The target was a protein known as Lipoprotein, possibly a single domain of it.

Target sequence: MRIFLLILFISLASGCSTKYTNQSVTGKAFPAVTGQTLEENMVNIPADFNKEFTLLLVGYKQNSQFDIDRWLIGLDMTETKVDVYELPTIQGLFPKMFSTFIDNGMRAGIPKPLWKGVITIYEDGDKVQAFTGNESPNNARVLLLDKNGIIVYFYDEGFSVTALNELRDKLTTSN

Starting minibinder: MTRREALLLRFQKIMRRFEGDLDAQYEQYQRYMATVREVARDDLPSGAAADEAIRALIRDLLGEPAYRAIKARFLN

Folding the sequences together gives this model.
């Protein structure tokens, strides 16, 4: 039952989406948005991030999770030290009253120790998707933010080792 | 919690979610392994030592019970 509910919620949230042209956003400020962690804590993005770097892995579809998992595996295997957040991003006219169903579906699929690192974007979802574009929506949008919320690395073409190494080079920009 | 421990918990939860459906479990395993192999080409020694290092990473990521189940069905 819970597996079917998770699949159904994500599919419904993505079914009536506006199409936005993909664009590189390197050098731009990440838009001010509000999200909620799976522990039900509200987060203002980028304002609540104050580390030197923060990595956002943004997913527009249920199947974006496969690409996000590839990034997480790559970051682990290369021992890349950066704060990472997954941003499941809801699209369209999805009513706010369904946020509990969406979060419960994700909680069923995500272990509890990981909930603080997953920030769902509900009402601001179209703002995020318009900012990056949403073509090839199964590819995660990978954004490295500096302490001021400026995007210093952006990638949207699906995980590769080359893309990972370019991210790692940005994290060592003291060179 | 380390990032590796977090990945292992996520993968174990996926394996339990598809319990009784070995084809779905194997599909999820293969998706993870494609990434492991891609990263390992750049960061691990080649040949038989690389194969053993990859198997060790799989065991760490899956946990021993899930690794044995996948190995028994699909790995030589």
């Amino acid at each position: 039952m819970r597996i079917f509910l998770l699949i159904l919620f994500i599919s419904l949230a993505s079914g009536c989406s506006t199409k936005y042209t993909n664009q590189s956003v390197t050098g731009k400020a990440f838009p001010a948005v509000t999200g909620q962690t799976l522990e039900e804590n509200m987060v203002n993005i980028p304002a609540d991030f104050n580390k030197e770097f923060t990595l956002l892995l943004v997913g527009y579809k249920q199947n974006s999770q496969f690409d996000i998992d590839r990034w997480l595996i790559g970051l682990d295997m290369t021992e890349t030290k950066v704060d990472v957040y997954e941003l499941p991003t809801i699209q369209g006219l999805f009513p706010k009253m369904f946020s509990t169903f969406i979060d419960n579906g994700m909680r069923a699929g995500i272990p509890k120790p990981l909930w603080k690192g997953v920030i769902t974007i509900y009402e601001d979802g179209d703002k995020v998707q318009a900012f990056t574009g949403n073509e090839s929506p199964n590819n995660a949008r990978v954004l490295l933010l500096d302490k001021n919320g400026i995007i210093v690395y952006f990638y949207d073409e699906g995980f590769s080792v080359t893309a990972l190494n370019e991210l790692r080079d940005k994290l060592t920009t003291s060179n | 919690m380390t990032r590796r421990e977090a990945l292992l918990l996520r993968f174990q939860k996926i394996m339990r979610r598809f319990e009784g459906d070995l084809d779905a479990q194997y599909e999820q395993y293969q998706r993870y392994m494609a990434t492991v192999r891609e990263v390992a080409r750049d960061d691990l020694p080649s040949g038989a030592a690389a194969d053993e290092a990859i198997r060790a990473l799989i065991r760490d990521l899956l946990g021993e019970p899930a690794y044995r189940a996948i190995k028994a069905r699909f790995l030589n």

Every structure and binding outcome here was predicted by computer, and none was measured.

We began with Lys13→Arg in the binder's first helix, and predicted affinity increased. The lysine had hydrogen-bonded to the target's backbone at Arg107, Ala108 and Ile110. Arginine stayed against Ile110 and Pro111, but formed a hydrogen bond with Gln65 and a salt bridge with Glu86. The pose also shifted, bringing binder Arg3 and Leu7 onto target Met77, so the gain may have come from both the longer side chain and the new seating. This became the working design.

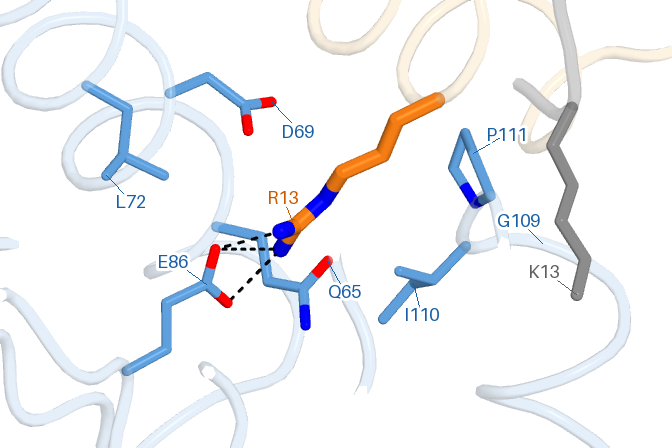
Lys13→Arg, with the old binder laid onto the new pose, showing the old side chain in gray, the new one in orange, and target residues including Gln65, Glu86 and Pro111 in blue. These views use one predicted model apiece and draw its polar contacts as dashes; a bond that most other predictions lack is treated as absent in the text.

Next door, Gln12→Ala underperformed badly in silico and was dropped. The glutamine had only grazed target Pro111, yet with alanine the binder could not be placed with confidence. So faint a contact did not explain the loss.

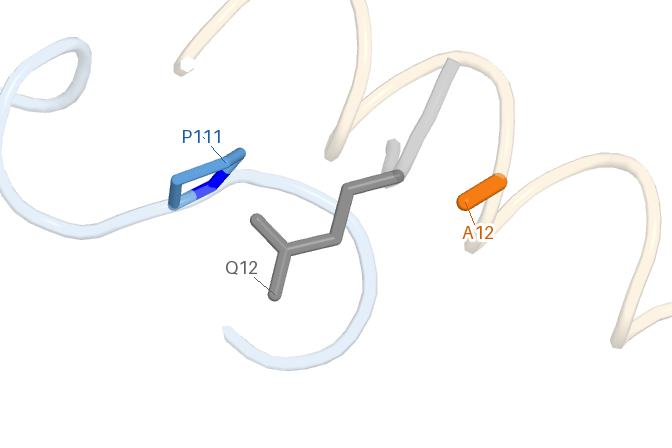
Gln12→Ala beside target Pro111.

With Glu38→Tyr, in the second helix, predicted affinity fell sharply. The glutamate had paired with target Arg70 and rested against Val161, whereas the tyrosine variant had no reliable pose. A bulky, rigid ring may have fitted poorly there, though that was only an inference. Glu38 stayed.

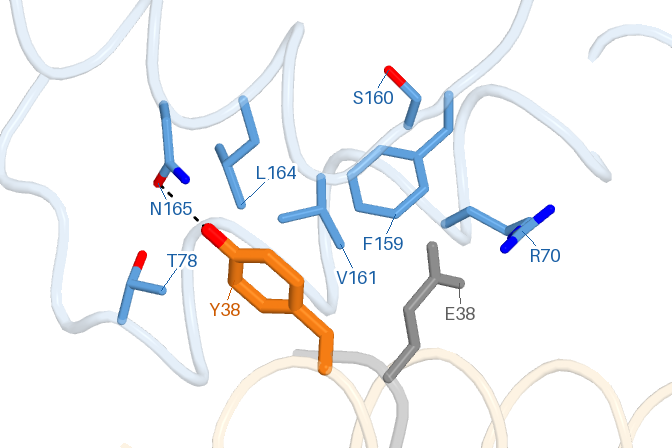
Glu38→Tyr near target Arg70, Phe159 and Val161.

Back in the first helix, Arg10→Lys greatly decreased predicted affinity. Arginine had lain against target Leu72 and formed a salt bridge with Asp76, while lysine paired with Asp69 and Glu86 instead. The binder slid toward its starting arrangement, and its Arg3 and Leu7 left target Met77. The charge was unchanged, so the altered seating seemed the likelier cause. We kept the arginine.

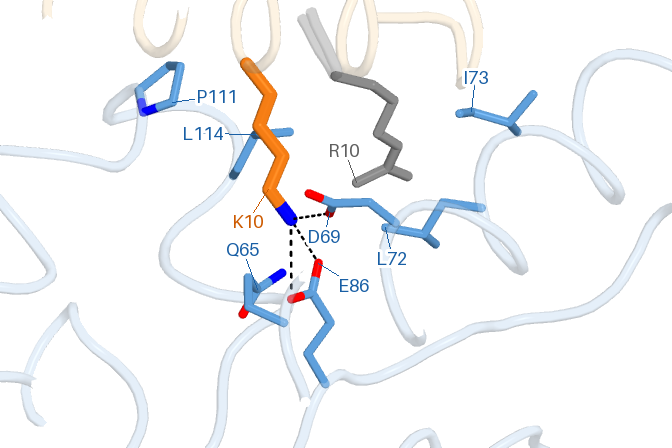
Arg10→Lys among target Asp69, Leu72 and Glu86.

Ala6→Arg, one turn earlier, outperformed the working design by a wide margin in silico. Alanine had simply touched target Asp76. Arginine kept that contact and added a salt bridge to the same residue, which apparently outweighed having the positive charge of target Lys81 nearby. The working design now carried Arg6 and Arg13.

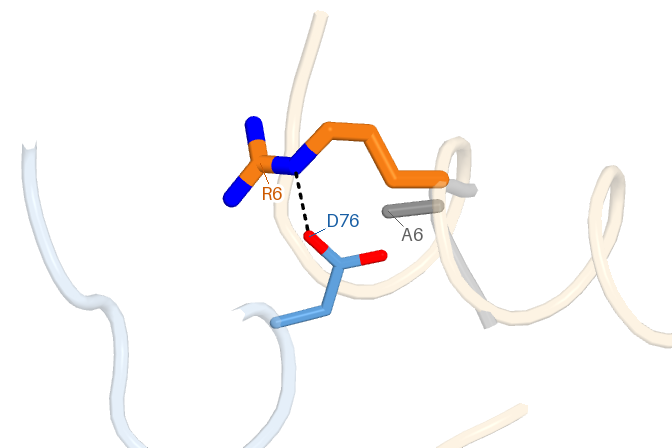
Ala6→Arg next to target Asp76.

The following step, Ile14→Arg, brought a large decrease in predicted affinity. Isoleucine had packed against target Asp69, and arginine made a salt bridge there and a hydrogen bond to Gln65. Farther along the helix, however, binder Arg3 lost its hold on target Met77, and binder Arg6 no longer packed against Asp76. The new polar contacts may have come at the expense of the helix's overall fit, and Ile14 was retained.

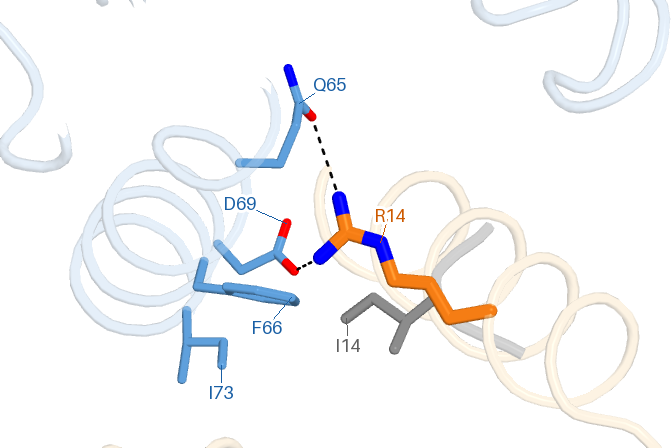
Ile14→Arg with target Gln65, Phe66, Asp69 and Ile73.

Ala24→Glu left predicted affinity essentially unchanged. Neither side chain at this second-helix position made lasting contact with the target, so the added charge had no obvious partner. The mutation was not carried forward.

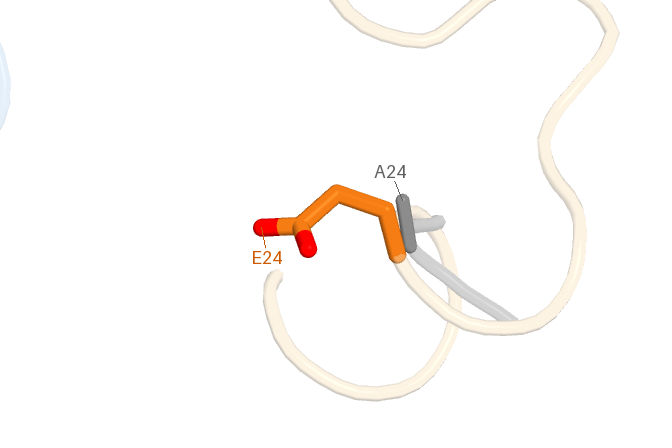
Ala24→Glu, with no target residue near enough to draw.

Leu7→Tyr, in the first helix, underperformed in silico. Leucine had nestled against target Ile73, Asp76 and Met77. Tyrosine hydrogen-bonded to the backbone of the latter two but gave up Ile73, and binder Arg3 stopped packing on Asp76 and Met77. This largely greasy patch seemed to suit the smaller, aliphatic leucine, which we kept.

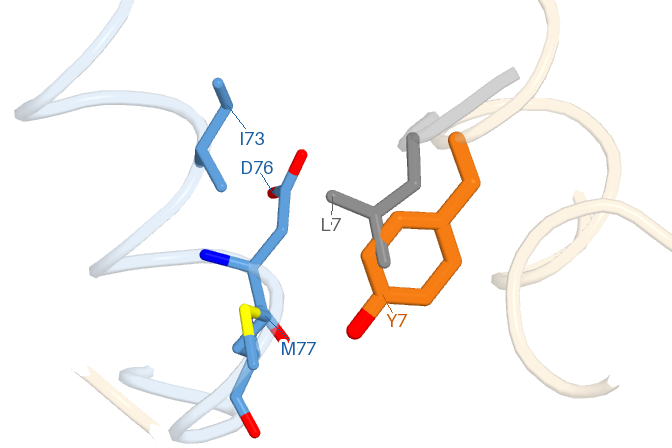
Leu7→Tyr against target Ile73, Asp76 and Met77.

For Arg16→Ile, predicted affinity held about level. Arginine had touched target Gly109 and Pro111, whereas isoleucine reached only Gly109, and binder Arg17 lost its salt bridge to target Asp69. These contacts appeared to contribute little, and the working design stayed as it was.

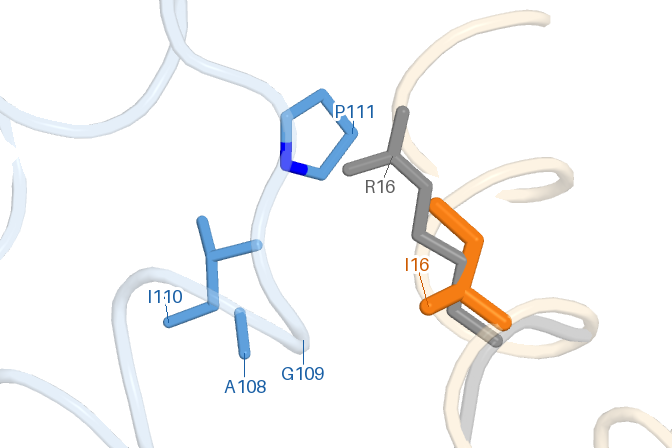
Arg16→Ile by target Gly109 and Pro111.

In the third helix, Ala53→Phe increased predicted affinity. Alanine had made no steady contact, but the phenylalanine ring reached target Met77, while binder Leu61 came away from it. Binder Arg10, Val39 and Asp42 also gained packing on target Ile73, Gly74 and Val161, respectively. Aromatic rings pair well with methionine, and this one probably completed a hydrophobic cluster around it. Phe53 joined the working design.

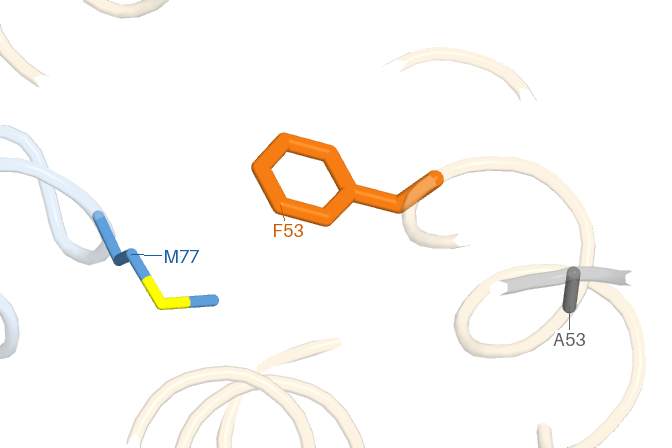
Ala53→Phe near target Met77, with the old binder laid onto the new pose.

Asp42→Gly performed much like the working design in silico. The aspartate, in the second helix, had packed against target Val161 and hydrogen-bonded to Asn165, while glycine only brushed Val161. That hydrogen bond thus looked dispensable, but removing it offered nothing, so Asp42 remained.

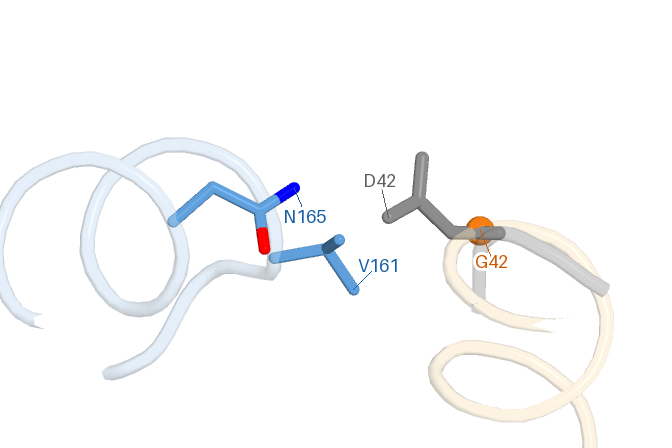
Asp42→Gly beside target Val161 and Asn165.

Predicted affinity dropped steeply with Leu9→Ala. From the first helix, leucine had covered target Pro111, Pro113 and Leu114, and alanine was too short to stay in touch with any of them. Binder Arg13 also lost its hydrogen bond to target Gln65. The leucine most likely served as a hydrophobic anchor, and it was kept.

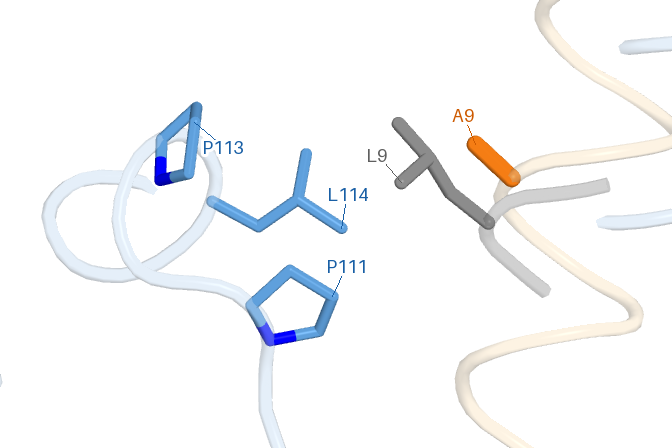
Leu9→Ala facing target Pro111, Pro113 and Leu114.

Arg31→Ile made no appreciable difference to predicted affinity. In the second helix, arginine had barely reached target Phe66, and isoleucine leaned on Arg70 instead. One modest contact seemed as good as the other, and we did not adopt the mutation.

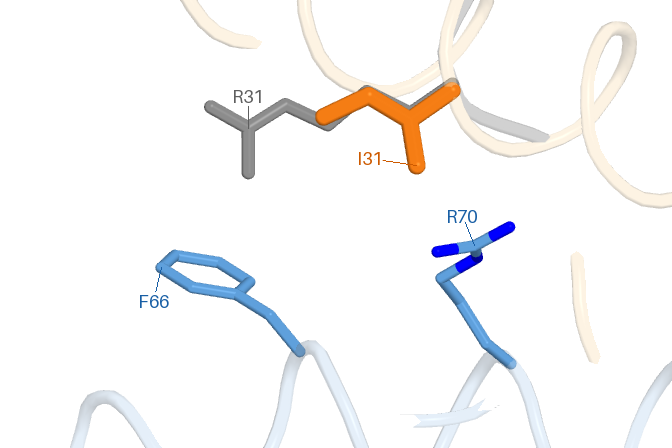
Arg31→Ile near target Phe66 and Arg70.

Returning to binder position 10, Arg10→Gln roughly matched the working design in silico. Glutamine held on to target Leu72 but lost the packing on Ile73 and the salt bridge to Asp76. That bridge was apparently not essential, at least with binder Arg6 now engaging Asp76. This fitted the idea that lysine had suffered from the shift in pose. Arg10 stayed.

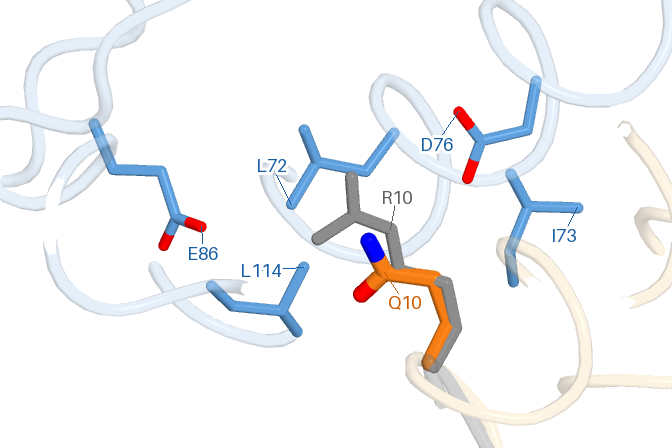
Arg10→Gln with target Leu72, Ile73 and Asp76.

With Glu38→Arg, predicted affinity again hardly moved. The charge reversal removed the salt bridge to target Arg70 but preserved the packing on Val161. Losing that bridge was therefore unlikely to explain the earlier tyrosine result, and side-chain shape or flexibility looked more important. We retained Glu38.

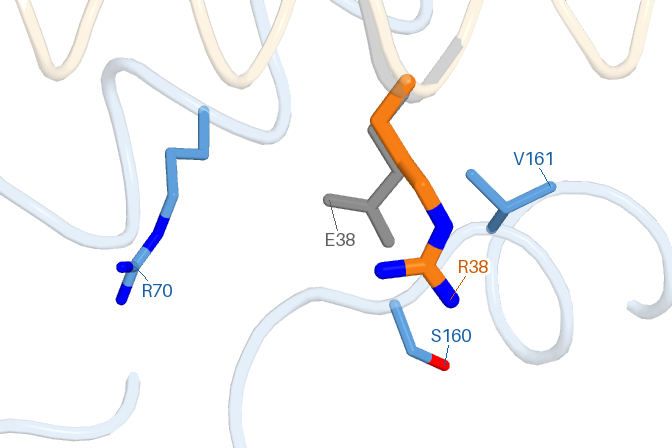
Glu38→Arg near target Arg70, Ser160 and Val161.

The best design overall was Ala6→Arg + Lys13→Arg + Ala53→Phe. It far outperformed the starting binder in silico, and its interface was modelled with confidence.

Final sequence: MTRRERLLLRFQRIMRRFEGDLDAQYEQYQRYMATVREVARDDLPSGAAADEFIRALIRDLLGEPAYRAIKARFLN

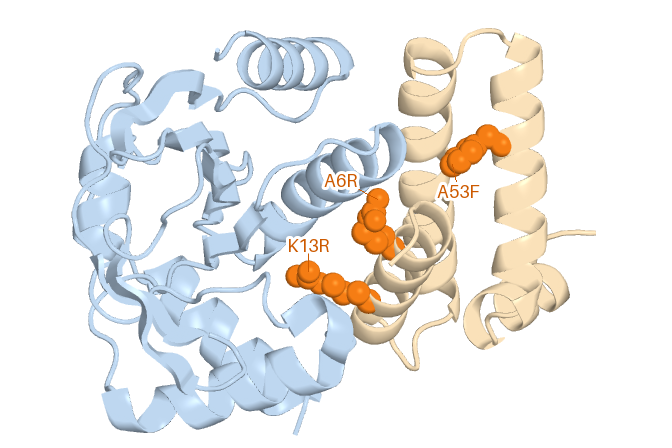
The final complex, with the target in pale blue, the binder in pale orange, and the side chains that differ from the start as orange spheres.

So what did this target want? The predictions favored a first helix with arginine at binder position 6, pairing with target Asp76, and at position 13, reaching target Glu86 and Gln65. They also favored hydrophobic cover: binder Leu9 on target Pro111, Pro113 and Leu114, binder Leu7 on target Ile73 and Met77, and an aromatic ring at binder position 53 against that same methionine. Ile14 and Gln12 were best left in the binder, the latter for reasons the contacts did not reveal.

Binder position 10 accepted arginine or glutamine, and position 38 accepted a flexible side chain of either charge. Positions 16, 24, 31 and 42 each tolerated the one substitution tried. The predictions argued against alanine at 9 or 12, tyrosine at 7 or 38, lysine at 10 and arginine at 14. New salt bridges and hydrogen bonds were not enough in themselves: designs that gained them while losing packing around target Met77 had lower predicted affinity.